# Reading a minibinder interface on UPF0276 protein GNF76_02205

The starting design was an 86-residue minibinder modelled against UPF0276 protein GNF76_02205. All structures and binding outcomes here came from computation, not measurement.

Target sequence: MMTLSSPHSASQTQAPGLPRRAGLGLKNQHFTQVLKTLPDVGFFEVHAENYMVAGGPFHHYLGLIREQYPLSLHGVGLSIGGEGPLNREHLARLAMLIERYQPHSFSEHLAWSSHGPVFLNDLLPLAYDHETLIRVCEHIDQVQTALKRPMLLENPSTYLQFQSSTLDETVFISEVIRRTGCGLLLDVNNVYVSCINHQRDPMGYIDALPLHAVGEIHLAGFAEDTDSLGDRLLIDDHGAPIDNAVWHLYQQVLERTGPVATLIERDNQVPAFSVLHAEARQADRHLMEVCS

Starting binder: MQTTRLSGKGQSPPRISRAAYAMRRKMRADKVYFPEPLNLELDDEDGNERTLRFSTDAEGELRLRVFDEDGDDVTDLFPDAARANR

Below, residues numbered up to 86 belong to the binder and higher numbers to the target. The binder's first helix lay across the target's Leu123, Tyr159, Leu160 and Leu233, with Arg15, Arg18, Tyr21 and Arg25 facing an acidic stretch containing Asp225, Asp227 and Asp231. Asp80 and Arg83 reached that stretch from the second helix, while the binder's N-terminal strand and loop ran past Trp112, Phe162 and Ser164.

Each candidate was built on and compared with the current lead, initially this design.

## 1. T4V/K9V/S17D/F34L

Thr4 in the first strand touched target Trp112. In the binder's loops, Lys9 shared a backbone hydrogen bond with Ser164 and Phe34 rested on Leu120. Helical Ser17 had no lasting contact.

The combination was predicted to improve binding and became the current lead. Val4 reached His115 and Leu124 as well as Trp112, and Val9 lay against Phe162. Leu34 only grazed Val118, and Asp17 remained free. Added nonpolar contact may explain the gain, although no substitution was isolated.

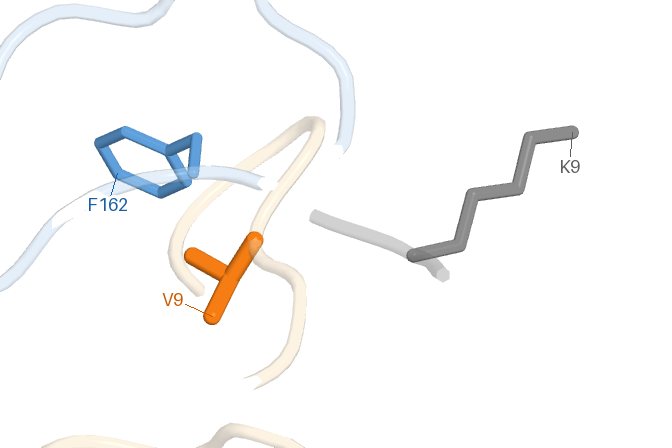
K9V near target Phe162, with the old binder overlaid on the new pose (old side chain gray, new orange, target residues blue). Throughout, dashed lines are the polar contacts of just the one model drawn; a bond that most other predictions lack is treated as absent in the text.

## 2. L6F/R25E

Loop residue Leu6 touched target Phe162, while helical Arg25 formed a salt bridge with Asp225 and leaned on Ile235.

Predicted binding was essentially unchanged, so the current lead stayed. Phe6 spread across Trp112, Pro125 and Phe162. Glu25 kept the Ile235 contact but lost the salt bridge, and Arg83 paired with Asp225 instead. Gains and losses may have cancelled.

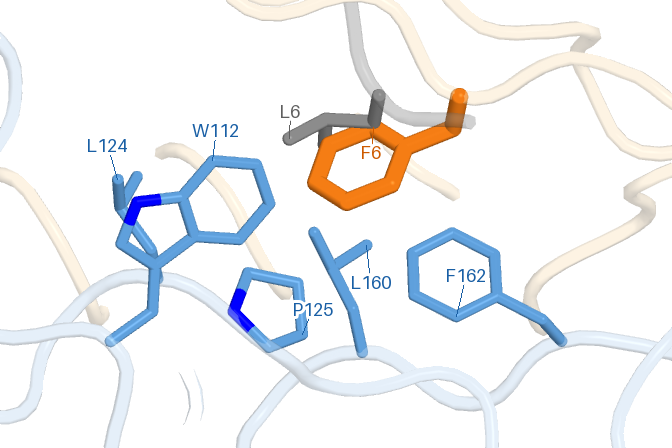
L6F among target Trp112, Pro125 and Phe162.

## 3. R18M/A29L

In the first helix, Arg18 formed a salt bridge with target Asp227 and hydrogen bonds to the backbones of Asn197 and Arg232. Ala29 touched Asp237 and bonded through its backbone to Asn268.

This pair was predicted to destabilize the complex greatly and was dropped. Met18 still lay against Asp227 and Leu233, and Leu29 against Asp237, but those polar bonds vanished. Methionine mimics arginine's hydrocarbon stem without its charged, hydrogen-donating tip, a likely cost here, though Leu29 may have contributed.

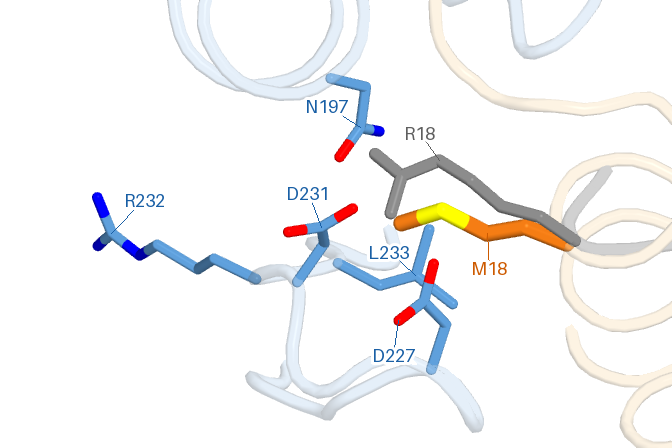
R18M beside target Asn197, Asp227, Arg232 and Leu233.

## 4. M23L/L40Y

Helical Met23 sat on the target's Leu123, Tyr159 and Leu160, and Leu40 in the second strand touched Leu124.

The predicted effect was negative, and neither substitution was kept. Leu23 retained the same partners, and Tyr40 added Leu160 and a hydrogen bond to the Leu123 backbone. However, Gln2, Val4 and Val9 lost contacts, suggesting that the new shapes disturbed the binder's N-terminal segment.

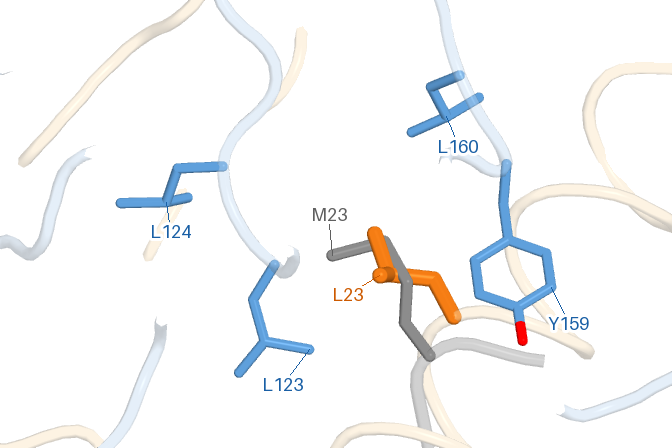
M23L against target Leu123, Tyr159 and Leu160.

## 5. D80Y/R83L

In the second helix, Asp80 hydrogen-bonded to target Ser228 while sitting near the like-charged Asp227. Arg83 touched Asp227 and bonded to the Thr226 backbone.

The candidate was predicted to impair binding severely and was discarded. Tyr80 bonded to the Asp227 backbone instead of Ser228, Leu83 made no stable contact, and Arg15 lost its salt bridge to Asp227. These polar losses apparently outweighed any relief of charge repulsion.

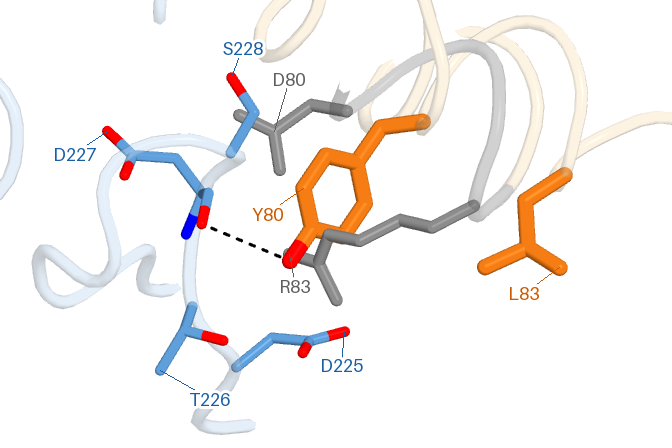
D80Y/R83L beside target Asp225 through Ser228.

## 6. Q11E/Y21L/L38I/R83A

Loop residue Gln11 and strand residue Leu38 only brushed target Gln163 and Leu120, respectively. Helical Tyr21 hydrogen-bonded to Asp225 and rested on Leu233, while Arg83 engaged Thr226 and Asp227.

A strongly negative predicted effect left the current lead in place. Glu11 remained peripheral and Ile38 settled against Leu120, but Leu21 kept only Leu233 and Ala83 disengaged. Losing hydrogen bonds to the acidic stretch was a plausible cause.

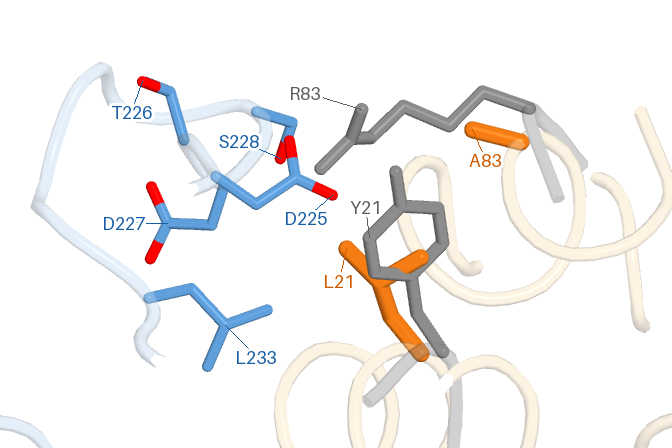
Y21L/R83A with target Asp225, Thr226, Asp227 and Leu233.

## 7. S12H/P13H/R18P/K26N

Around the start of the first helix, Ser12 had no regular partner and Pro13 skimmed target His198. Further along, Arg18 held its network around Asp227, and Lys26 lay along Leu123 and Tyr159 while bonding to the Asp236 backbone.

These substitutions were predicted to destabilize the complex severely and were rejected. No reliable pose emerged, so new contacts could not be read. Proline lacks a backbone amide hydrogen and may have distorted the helix, besides removing arginine's bonds.

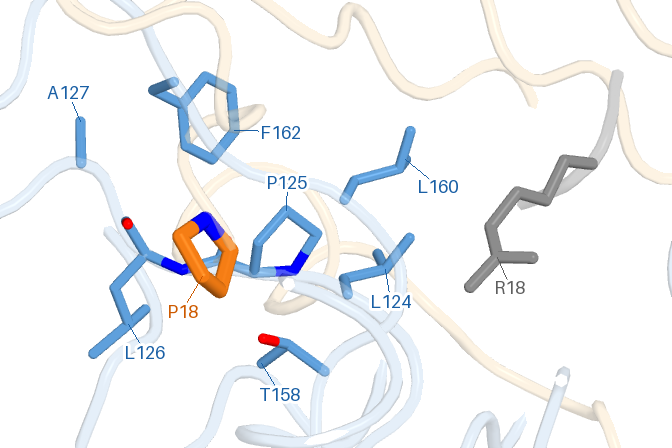
R18P overlaid on the earlier pose, with target Leu124, Pro125, Leu160 and Phe162.

## 8. R25F/L40Y

Helical Arg25 paired with target Asp225 and touched Ile235, while strand residue Leu40 contacted Leu124.

Binding was predicted to be greatly impaired, and the pair was set aside. The binder could not be placed with confidence. Since candidate 2 had tolerated losing the salt bridge, aromatic bulk at one or both positions seemed a likelier cause than lost charge alone.

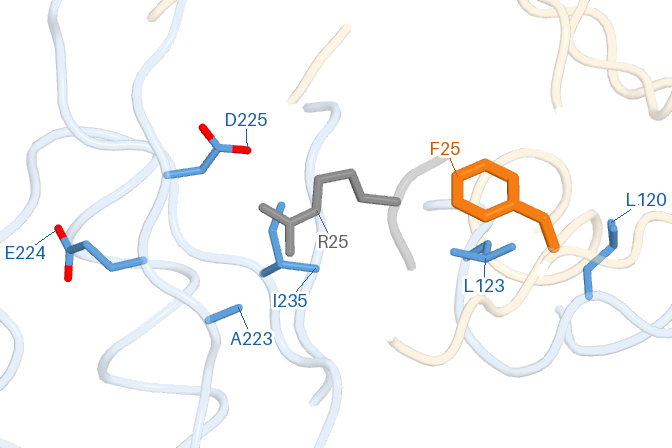
R25F overlaid on the earlier pose, with target Leu123, Asp225 and Ile235.

## 9. Y21F/A22I

Tyr21 hydrogen-bonded to target Asp225, and its helical neighbor Ala22 fitted against Tyr159 and Leu233.

The pair was predicted to impair binding and was not retained. Both residues kept their packing partners, but Phe21 lacked the hydroxyl that bonded to Asp225, and Lys26 lost its bond to Asp236. The missing hydroxyl, crowding by branched Ile22, or both could have been responsible.

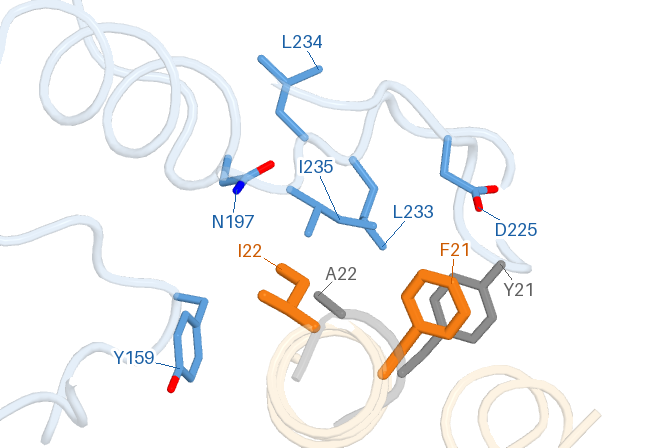
Y21F/A22I near target Tyr159, Asp225 and Leu233.

## 10. R18L/A19L/K26P/R83Y

All these positions were helical. Ala19 sat against target Tyr159 and Leu160, while Arg18, Lys26 and Arg83 each hydrogen-bonded to the target's backbone.

The predicted effect was sharply negative, so the current lead stood. Without a trustworthy pose, contacts offered no explanation. Lost positive charges, crowding at position 19 and a helix-breaking proline were all possible causes.

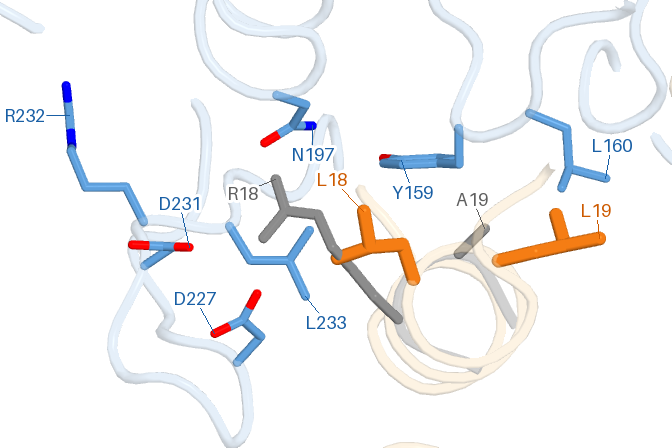
R18L/A19L overlaid on the earlier pose, with target Tyr159, Leu160, Asn197 and Asp227.

## 11. Q2I/K31R

Gln2 in the first strand touched target Pro117 and Val118, and loop residue Lys31 scarcely reached Asn268.

Predicted to stabilize the complex, this candidate became the current lead. Ile2 lay against His115 and Val118, Arg31 hydrogen-bonded to Asn268, and Ser7 gained contacts with Phe162 and Ser164. Isoleucine plausibly suited the largely nonpolar target loop, and arginine offered longer reach, but their contributions could not be separated.

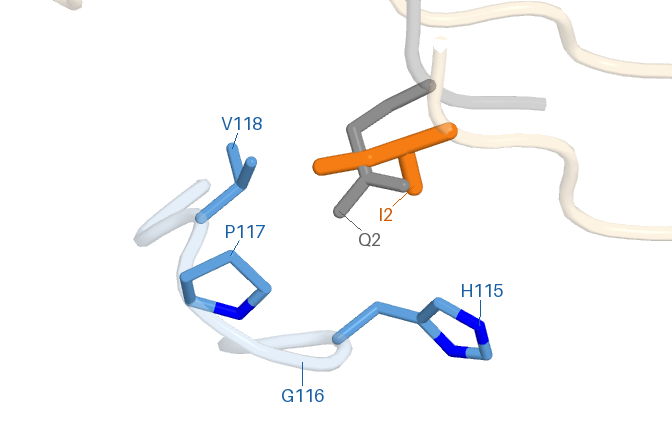
Q2I beside target His115, Pro117 and Val118.

## 12. M23K/K26A

In the current lead's first helix, Met23 covered target Tyr159 and Leu160, and Lys26 bonded to the Asp236 backbone.

A large destabilization was predicted, and both substitutions were dropped. No dependable pose was found. Placing a charge against a hydrophobic patch was probably costly, as removing Lys26's bond may also have been.

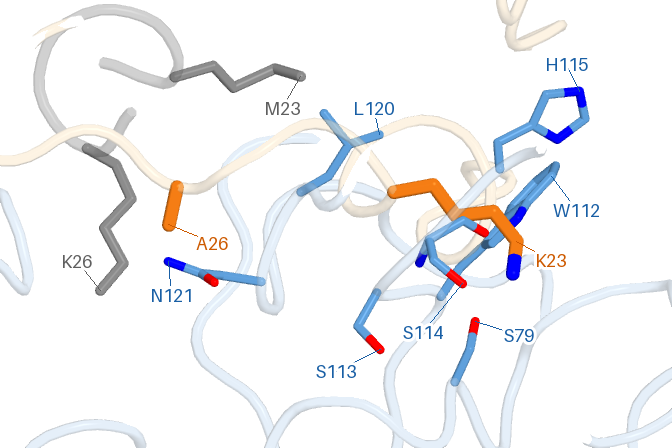
M23K/K26A overlaid on the earlier pose, with target Trp112, His115, Leu120 and Asn121.

## 13. L6F/R83F

Loop residue Leu6 touched target Phe162. Helical Arg83 now formed a salt bridge with Asp225 alongside its bond to Thr226.

The complex was predicted to be destabilized, leaving the current lead unchanged. Phe6 again added Trp112 and Pro125, while Phe83 rested on Asp227 and Ser228 without arginine's bonds. Ser7 and Gly8 also lost hydrogen bonds. Because L6F had appeared in a neutral pair, R83F was the likelier cause, though this was unproven.

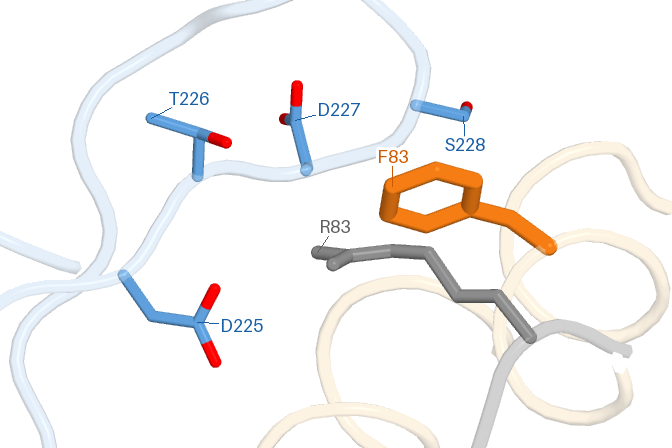
R83F beside target Asp225 through Ser228.

## 14. G8E/M27I

Loop residue Gly8 shared a backbone hydrogen bond with target Gln163, and helical Met27 touched Leu123.

This candidate had a negative predicted effect and was not carried forward. Glu8 preserved the backbone bond. Ile27 shifted to Leu120 and Asp122, and Met23 left Tyr159 and Leu160. New salt bridges from Arg15 and Lys26 apparently failed to compensate for the lost hydrophobic packing.

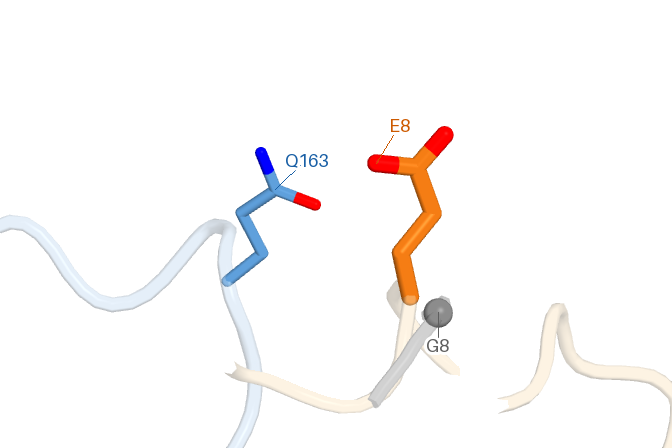
G8E next to target Gln163.

## 15. V9D/P14D

Loop residue Val9 now only skirted target Leu160 through Gln163. Pro14, early in the first helix, lightly touched Tyr159 and Gln161.

The predicted effect was about neutral, and the current lead was kept. Asp9 bonded through its backbone to Gln163 and Asp14 touched Leu229, while Gly10 lost its backbone bond to Gln161. These loosely packed positions probably left the charges exposed to water.

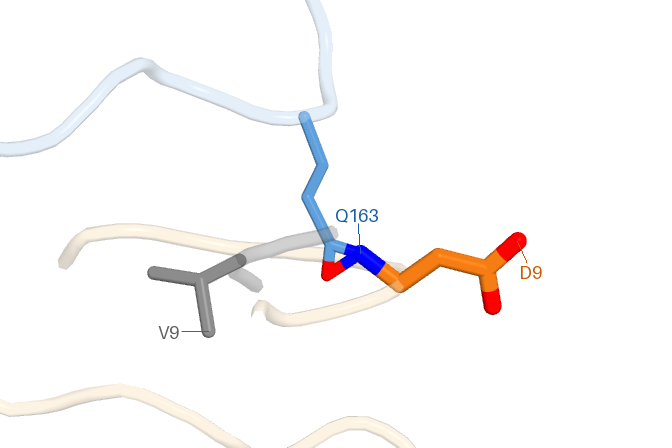
V9D near target Gln163, with the old binder overlaid on the new pose.

## 16. S7L/R50W

Loop residue Ser7 touched target Phe162 and hydrogen-bonded to Ser164. Arg50 in the third strand had no persistent target contact.

The pair was predicted to improve binding and was adopted. Leu7 merely grazed Phe162 and Trp50 stayed uninvolved, so their own contacts did not explain the result. The benefit may have been indirect: Thr3 and Gly8 gained backbone hydrogen bonds to His115 and Ser164, respectively, and Val4 met Leu124, although Gly10 lost its bond to Gln161.

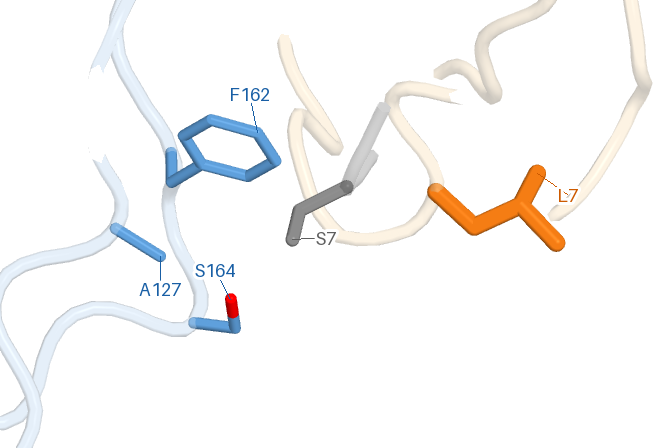
S7L with target Ala127, Phe162 and Ser164.

## The final design

Candidate 16 was the best overall, carrying Q2I/T4V/S7L/K9V/S17D/K31R/F34L/R50W. Together these substitutions were predicted to improve binding greatly over the start, with a confidently modelled interface.

Final binder: MITVRLLGVGQSPPRIDRAAYAMRRKMRADRVYLPEPLNLELDDEDGNEWTLRFSTDAEGELRLRVFDEDGDDVTDLFPDAARANR

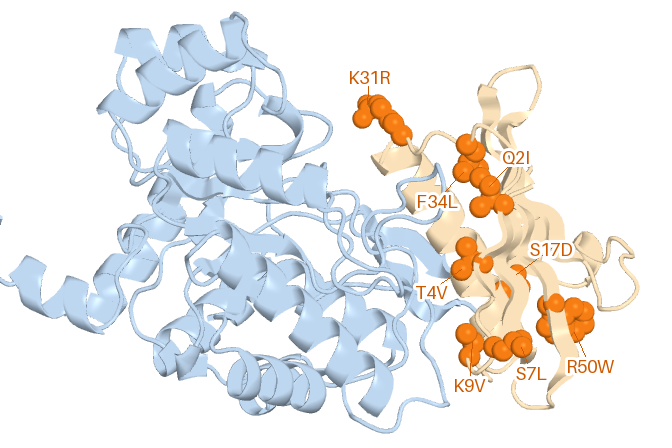
The final complex, with the target pale blue, the binder pale orange and side chains differing from the start as orange spheres.

## What this target wants from a binder

The predictions favored charged and hydrogen-bonding side chains along the target's acidic stretch: Arg18 at Asp227, Tyr21 at Asp225, Lys26 at Asp236, Asp80 at Ser228 and Arg83 at Thr226. Against the hydrophobic patch around target Tyr159, they favored keeping small Ala19 and Ala22 and flexible Met23, with Met27 on nearby Leu123. Substitutions always came in groups, so these individual preferences remained inferences.

Predicted gains came with changes around that core, including branched nonpolar residues at binder positions 2 and 4, Arg31 reaching target Asn268, and backbone bonding along the N-terminal segment. Binder positions 9, 14 and 25 tolerated acidic residues in the combinations tried.

The predictions argued against stripping the polar groups from binder positions 18, 21, 26, 80 and 83, putting proline in the middle of the first helix, enlarging its alanines at 19 and 22, or charging position 23. Combinations containing Phe25 or Tyr40 were also disfavored.